# Side-chain swaps in a nanobody against a Lactococcus MmcQ/YjbR protein

The target is an MmcQ/YjbR family DNA-binding protein from Lactococcus.

Target sequence: MEKQELIDFCLSLGPTYVDYPFKKNDGSTDTTVVRHLKNKKIFALISERPKDKKDPLKEEVDLIIALKQKPELSEELRENFKAIEPAWHVNKTHWNDVYINSDMEDESIQKLISQSYELIRPKK

Starting nanobody, numbered sequentially rather than by an antibody scheme: EVQLVESGGGLVQAGGSLGLSCSASGLTSDTLGLGWYRQAPGKQREFVARISRNGSTKYADTVKGRFTISRDNAKNTVYLQMNSLKPEDTAVYYCSSIDIGGNTYWGQGTLVTVSS

Predicted complex (target, then binder):
Amino acid sequence: MEKQELIDFCLSLGPTYVDYPFKKNDGSTDTTVVRHLKNKKIFALISERPKDKKDPLKEEVDLIIALKQKPELSEELRENFKAIEPAWHVNKTHWNDVYINSDMEDESIQKLISQSYELIRPKK
Amino acid sequence: EVQLVESGGGLVQAGGSLGLSCSASGLTSDTLGLGWYRQAPGKQREFVARISRNGSTKYADTVKGRFTISRDNAKNTVYLQMNSLKPEDTAVYYCSSIDIGGNTYWGQGTLVTVSS
């Protein structure tokens, strides 16, 4: 799954929009967030991470989506998939980084995205 | 769909050993791992052990060193070997599975009674 396909799937879940709230020191951004329209809360953060930090010319990146998980599921996902790590950039309990194109199938990743969307959905 | 059937429960004297097994059917690629919980009379169900798809294990502190979880992927069966049993281990033992959607599945349970 490519980055734009991932963004398009997130936007398909309902009233949502993309935002770029995180700037690097040069004013650029490498993180796309997807928010619920009503409450403006982030349910997905999409970024690229260098595969090899020692290579200063790094041409290869990993595509990553950070998602919220149910507490009982969060640790078990990390135990079962190499694609799943504790989220680096999110200071919230039960967020994981999901590596795209690792050992988790695209359909399973889409289920995790849908869960994050629903967990953060505005209450009526 | 997912069905979990426990066996091997029974009466055992303190200090003894007992092996439980859980036959699983209907597992999918969304299944994360298999595990064991237990519920003593009047208490909440508590975690005992789990084993991931890749064989990694986790145990409750109260059973570490005494209980061993394992699996036979060819038979879709998970085992719990319980050694050095104590009266406090008396409970109904449940096989469990959770899937990537967060759905949890339970067996009917098997009673283990540890007498003094």
């Amino acid at each position: 799954m490519e980055k734009q396909e991932l963004i398009d799937f997130c936007l398909s879940l309902g009233p949502t929009y993309v935002d770029y709230p995180f700037k690097k020191n040069d004013g650029s951004t490498d993180t796309t967030v997807v928010r619920h329209l009503k409450n403006k809360k982030i349910f997905a953060l999409i970024s690229e991470r260098p595969k090899d930090k020692k290579d200063p010319l790094k041409e290869e990146v990993d595509l990553i989506i950070a998602l919220k998980q149910k507490p009982e599921l969060s640790e078990e996902l990390r135990e079962n998939f190499k694609a799943i790590e504790p989220a680096w950039h999110v200071n919230k309990t039960h967020w994981n980084d999901v590596y795209i194109n690792s050992d988790m199938e695209d359909e399973s990743i889409q289920k995790l995205i849908s869960q994050s969307y629903e967990l953060i959905r505005p209450k009526k | 769909e997912v069905q979990l059937v426990e066996s091997g429960g029974g009466l055992v004297q303190a200090g003894g050993s007992l092996g439980l097994s859980c036959s699983a059917s209907g597992l999918t690629s969304d299944t994360l791992g298999l595990g064991w919980y237990r519920q003593a009379p009047g208490k909440q169900r508590e975690f005992v052990a789990r084993i991931s798809r890749n064989g990694s294990t986790k145990y409750a502190d109260t059973v570490k060193g005494r209980f061993t979880i394992s699996r036979d992927n060819a038979k879709n069966t998970v085992y719990l070997q319980m050694n050095s049993l104590k009266p406090e281990d008396t409970a109904v033992y449940y096989c469990s599975s959770i899937d990537i959607g967060g759905n949890t599945y339970w067996g009917q349970g098997t009673l283990v009674t540890v007498s003094s």

All structures and binding effects here are predicted from computer models, not measured.

## Design 1: glycine 33 to arginine

Gly33, in the binder's CDR1 loop, only grazes target Asn80. Is the arginine variant predicted to bind better than the starting design, worse, or the same?

Result: About the same. Arg33 forms a salt bridge with target Glu76, and binder Asn54 gains a hydrogen bond to the backbone of target Glu79. Binder Leu32 loses its contact with Glu76, however, so gains and losses may cancel. The starting sequence remains the working design.

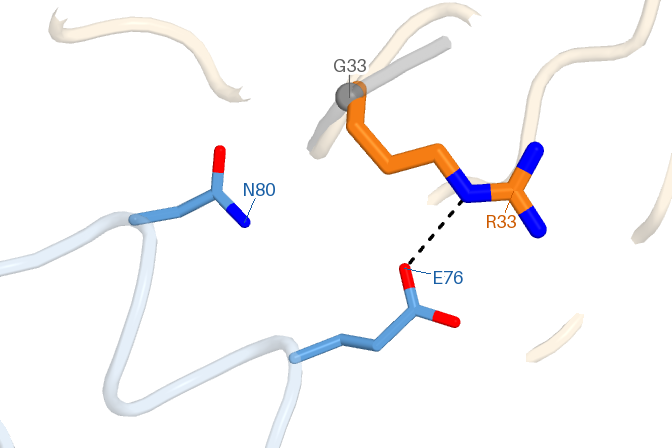
Glycine 33 to arginine, with the old residue gray, the new side chain orange, and target Glu76 and Asn80 blue. Here and below, any dashes link polar atoms that lie close in one sampled model; the description keeps to bonds found in a majority of the models.

## Design 2: glycine 102 to aspartate

Gly102, in CDR3, brushes target Lys70 and Leu73. Does aspartate make the modelled association less stable?

Result: No, predicted stability is about the same, and the swap is not kept. Asp102 pairs with Lys70 and rests against Leu73. That gain may be offset by binder Ile100 losing its packing against target Leu77 and Ser108.

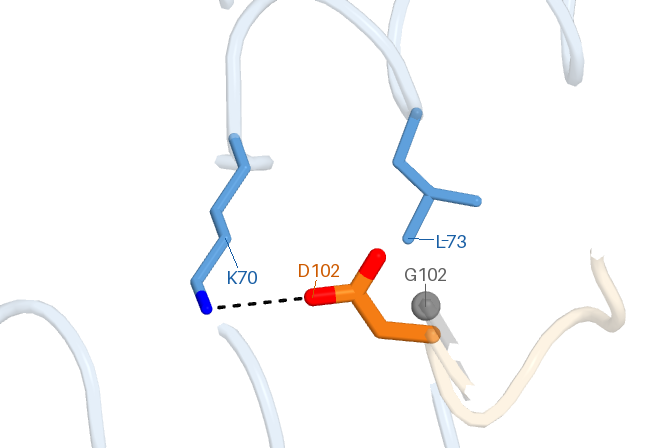
Glycine 102 to aspartate, with target Lys70 and Leu73.

## Design 3: arginine 53 to histidine

Arg53, in CDR2, lies against target Asn80 and Phe81 and makes a backbone hydrogen bond to Asn80. With histidine here, would the binder be expected to hold on more firmly?

Result: No, less firmly in the prediction, so arginine stays. The variant cannot be placed on the target with confidence, which leaves no reliable contacts to explain the loss.

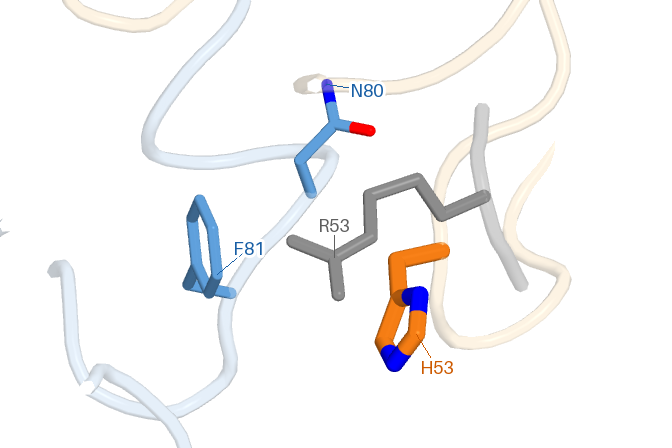
Arginine 53 to histidine, with target Asn80 and Phe81.

## Design 4: serine 52 to asparagine

Ser52, in CDR2, sits against target Glu79. Claim: the asparagine variant is a better predicted binder than the working design. Agree or disagree?

Result: Disagree; it is computed to be about equal, and serine stays. Asn52 hydrogen-bonds to target Glu79 and Asn80, and binder Asn54 bonds to the Glu79 backbone. Asn52 also packs against Asn80, while binder Arg53 stops doing so. The new hydrogen bonds may do little more than replace bonds to water.

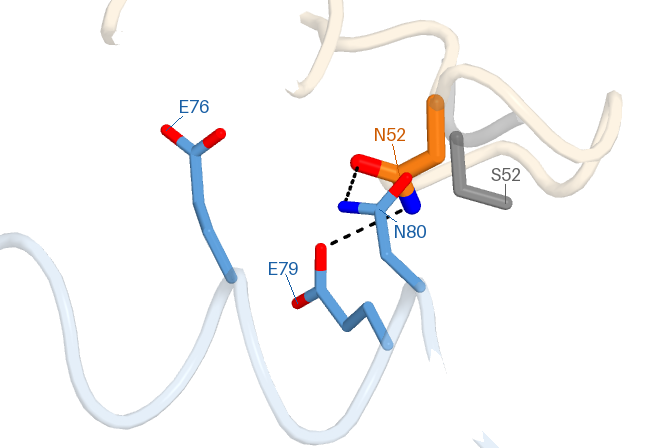
Serine 52 to asparagine, with target Glu76, Glu79 and Asn80.

## Design 5: asparagine 54 to arginine

Asn54, in CDR2, makes only glancing contact with target Glu79. Is predicted binding better, worse, or the same with arginine?

Result: Better, and this becomes the working design. Arg54 lies against target Asn80, Phe81 and Lys82, where a helix gives way to a loop. No salt bridge appears, so the likely benefit is that the long side chain covers surface asparagine could not reach.

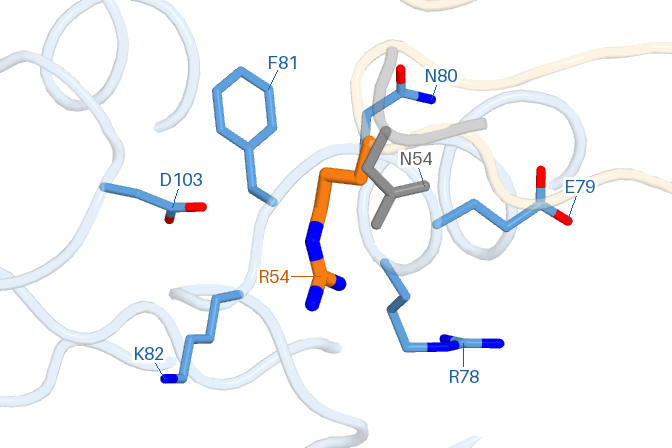
Asparagine 54 to arginine, with target Glu79, Asn80, Phe81 and Lys82 among the residues shown.

## Design 6: leucine 32 to serine

Leu32, in CDR1, nestles among target Glu76, Leu77, Asn80 and Phe81. Does serine make the modelled association less stable?

Result: Yes, it is predicted to be less stable, so leucine stays. Ser32 hydrogen-bonds to Glu76 and Asn80, and binder Ser29 gains a hydrogen bond to target Glu105. Contact with Leu77 and Phe81 disappears, which suggests that polar bonds cannot replace nonpolar packing here.

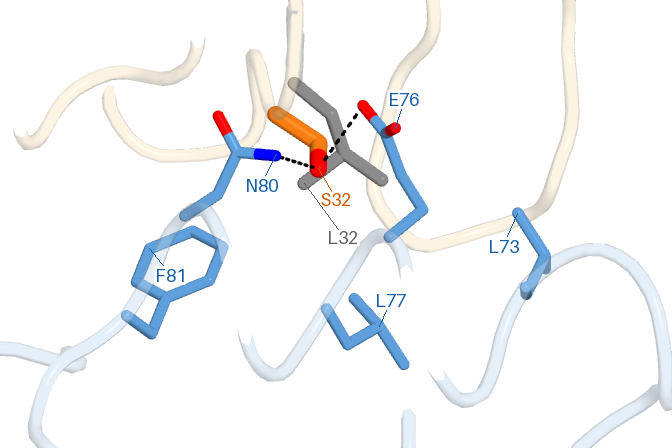
Leucine 32 to serine, with target Leu73, Glu76, Leu77, Asn80 and Phe81.

## Design 7: isoleucine 100 to leucine

Ile100, in CDR3, packs against target Leu77, Ser108, Lys111 and Leu112 and makes a backbone hydrogen bond to Gln115. Would leucine give a firmer predicted hold?

Result: No, the modelled hold is about as firm as before, and isoleucine stays. Leu100 retains only the Ser108 contact and the backbone bond. The lost contacts cost surprisingly little, perhaps because leucine supplies similar hydrophobic bulk.

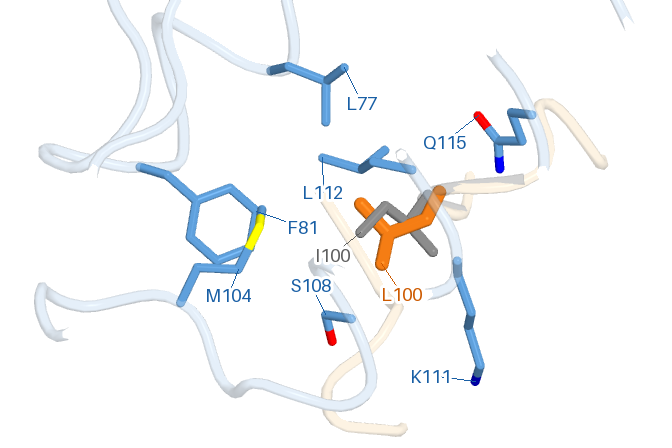
Isoleucine 100 to leucine, with target residues including Leu77, Ser108, Lys111, Leu112 and Gln115.

## Design 8: isoleucine 100 to serine

The binder's Ile100 spans target Leu77 on one helix and Ser108, Lys111 and Leu112 on another. Claim: serine here makes a better predicted binder. Agree or disagree?

Result: Disagree; it is predicted to bind far worse, and the swap is dropped. Ser100 keeps the backbone bond to target Gln115 but none of the packing. A new hydrogen bond from binder Ser29 to target Glu105 does not compensate. Since leucine is tolerated, the position probably needs a sizeable nonpolar side chain.

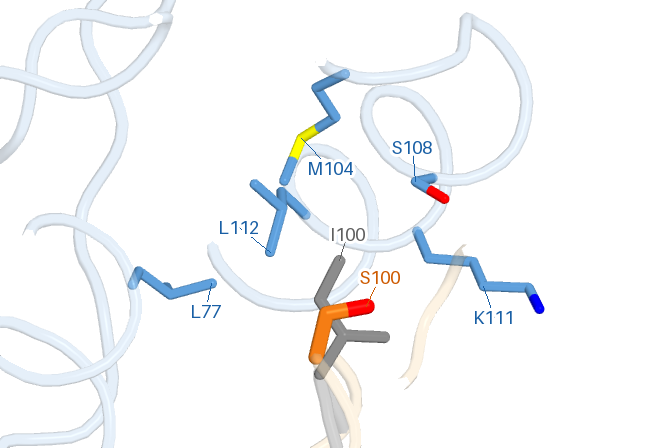
Isoleucine 100 to serine, with target Leu77, Met104, Ser108, Lys111 and Leu112.

## Design 9: isoleucine 98 to lysine

Ile98, in CDR3, leans on target Leu73. Is the lysine variant expected to bind better than the working design, worse, or the same?

Result: Better in the prediction, so Lys98 joins Arg54 in the working design. Lysine keeps the Leu73 contact and adds a salt bridge to target Glu76. Elsewhere, binder Ser29 bonds to target Glu105, and binder Leu32 loses touch with target Leu77. Lysine probably suits this spot because its hydrocarbon stem can pack while its charged tip meets the acid.

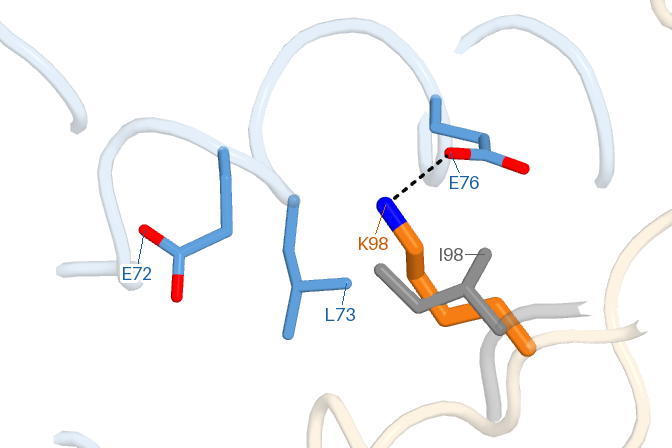
Isoleucine 98 to lysine, with target Glu72, Leu73 and Glu76.

## Design 10: serine 56 to glycine

Ser56, in CDR2, scarcely reaches target Glu79. Does glycine make the modelled complex less stable?

Result: No, computed stability is about the same, and the working design is unchanged. Gly56 has no consistent contact with the target, and the serine probably contributes little that could be lost.

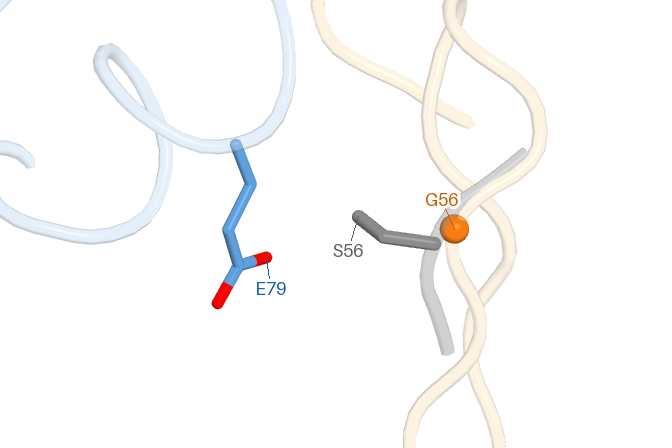
Serine 56 to glycine, with target Glu79.

## Design 11: glycine 101 to histidine

Gly101, in CDR3, makes a backbone hydrogen bond to target Lys70. With histidine in its place, would the binder be predicted to hold on more firmly?

Result: No, about as firmly in the model, so glycine stays. His101 keeps that bond, touches target Lys111 and hydrogen-bonds to Gln115. Neighbouring binder Ile100 loses a contact it has with target Phe81 in the working design, which may cancel the gain.

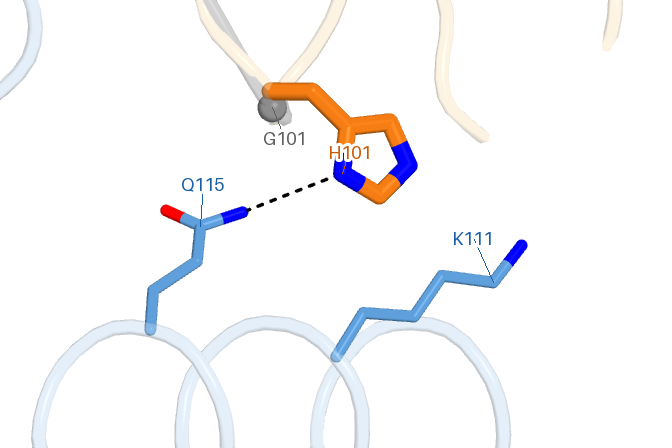
Glycine 101 to histidine, with target Lys111 and Gln115.

## Design 12: isoleucine 100 to serine, alongside Lys98

The binder's Ile100 now touches target Phe81 as well as Leu77, Ser108, Lys111 and Leu112. Claim: in this setting, serine improves predicted binding. Agree or disagree?

Result: Disagree; predicted binding is worse, and isoleucine stays. Ser100 again keeps only the backbone bond to target Gln115. Binder Leu32 regains target Leu77, but neither this nor the presence of Lys98 seems to make up for the missing hydrophobic bulk.

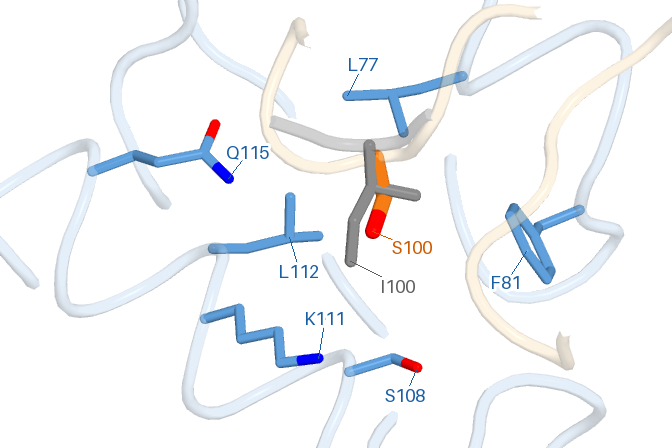
Isoleucine 100 to serine, with target Leu77, Phe81, Ser108, Lys111, Leu112 and Gln115.

## Design 13: leucine 32 to methionine

In the working design, Leu32 contacts target Glu76, Asn80 and Phe81. Does methionine leave predicted binding better, worse, or the same?

Result: Better, and Met32 is carried forward with Arg54 and Lys98. It keeps Glu76 and Asn80, gives up Phe81 and reaches target Leu77. That trade alone does not explain the gain, but a flexible, unbranched nonpolar chain may fit the helix surface more closely.

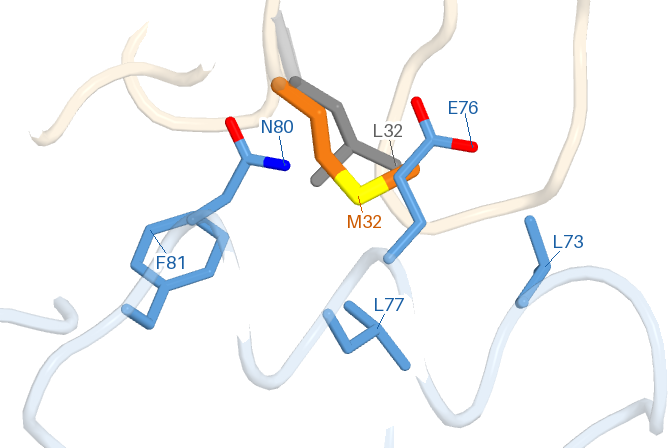
Leucine 32 to methionine, with target Leu73, Glu76, Leu77, Asn80 and Phe81.

## Design 14: methionine 32 to asparagine

The binder's Met32 lies along target Glu76, Leu77 and Asn80. Does asparagine make the modelled association less stable?

Result: Yes, it is predicted to be far less stable, so methionine stays. Asn32 touches only Asn80. As with serine, a shorter polar side chain apparently leaves the nonpolar surface around Leu77 poorly covered.

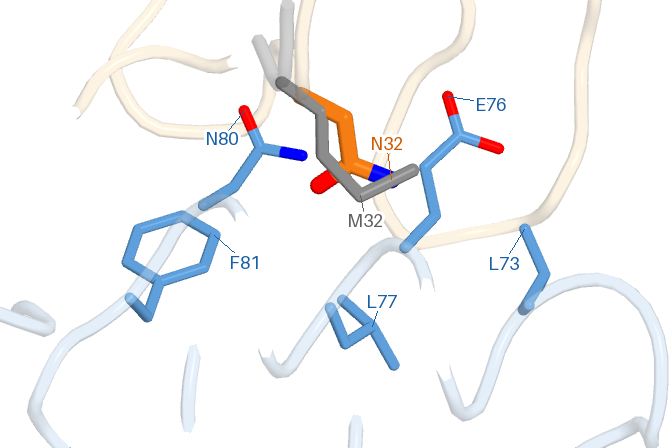
Methionine 32 to asparagine, with target Leu73, Glu76, Leu77, Asn80 and Phe81.

## Design 15: arginine 53 to lysine

The binder's Arg53 still rests on target Asn80 and Phe81, with a backbone hydrogen bond to Asn80. Would lysine be expected to tighten the hold?

Result: No, the predicted hold is about as firm, and arginine stays. Lys53 keeps the backbone bond but not the packing, and binder Asp30 no longer packs against target Lys111. A long, positively charged side chain may matter more here than those particular contacts.

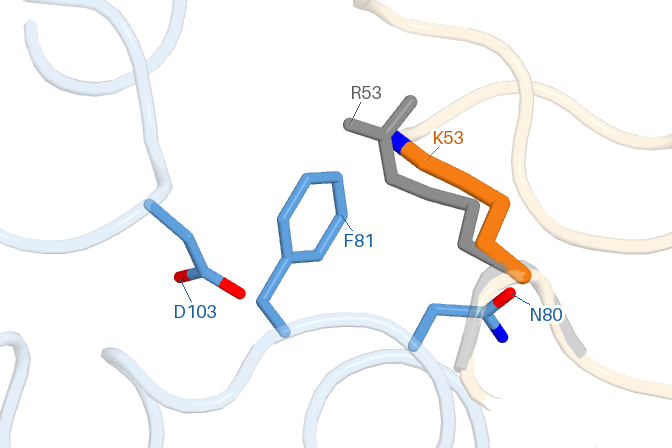
Arginine 53 to lysine, with target Asn80, Phe81 and Asp103.

## Design 16: arginine 53 to tyrosine

This swap puts an aromatic ring where the binder's Arg53 meets target Asn80 and Phe81. Claim: the variant is a better predicted binder than the working design. Agree or disagree?

Result: Disagree; it is computed to bind worse and is not kept. Tyr53 retains only the backbone bond to Asn80. Binder Asp30 again loses its packing against target Lys111, and binder Lys58 loses a salt bridge to target Glu79. With lysine tolerated and both histidine and tyrosine worse, the position seems to favor a flexible, positive side chain, although it makes no salt bridge itself.

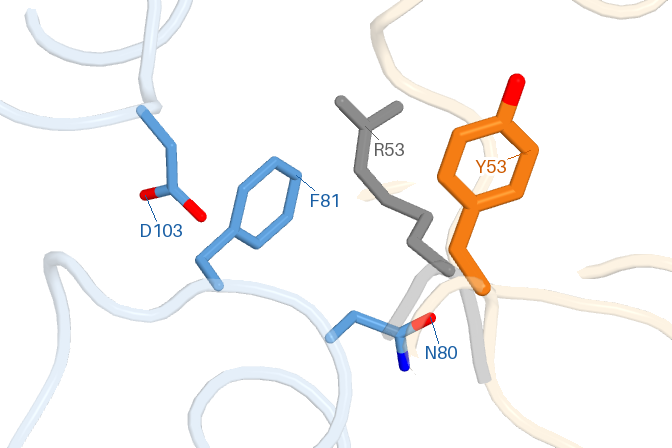
Arginine 53 to tyrosine, with target Asn80, Phe81 and Asp103.

## The final design and what the target wants

The best design overall is design 13, which is predicted to bind far better than the start. It combines asparagine 54 to arginine, isoleucine 98 to lysine and leucine 32 to methionine.

Final sequence: EVQLVESGGGLVQAGGSLGLSCSASGLTSDTMGLGWYRQAPGKQREFVARISRRGSTKYADTVKGRFTISRDNAKNTVYLQMNSLKPEDTAVYYCSSKDIGGNTYWGQGTLVTVSS

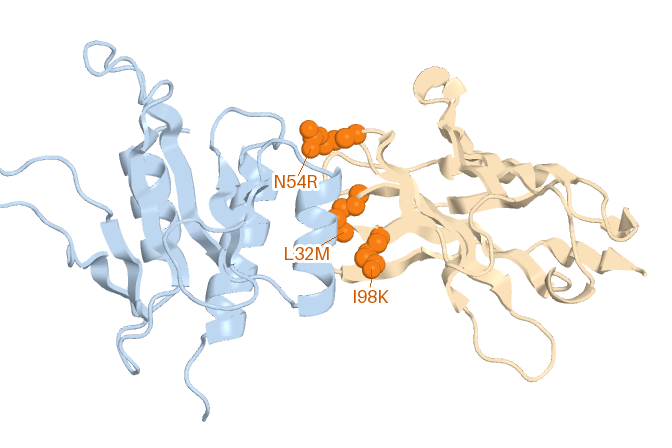
The whole final complex, with the target pale blue, the binder pale orange and the side chains that differ from the start as orange spheres.

The predictions favor sizeable nonpolar side chains at binder positions 32 and 100, which both meet target Leu77. Methionine does best of those tried at 32, and either isoleucine or leucine serves at 100.

Around that core, they favor long, positively charged side chains: lysine at 98 to pair with target Glu76, arginine at 54 to cover target Asn80 through Lys82, and arginine or lysine at 53. In the final model, binder Arg50 and Lys58 also pair with target glutamates, and binder Asp30 with target Lys111, though no swap tests their importance.

The predictions argue against small polar residues at 32 or 100 and against histidine or tyrosine at 53. They show no clear gain from the larger side chains tried at 33, 52, 101 and 102, each of which adds polar contacts while a neighbour loses packing. A new hydrogen bond or salt bridge is therefore best weighed against what the rest of the interface gives up.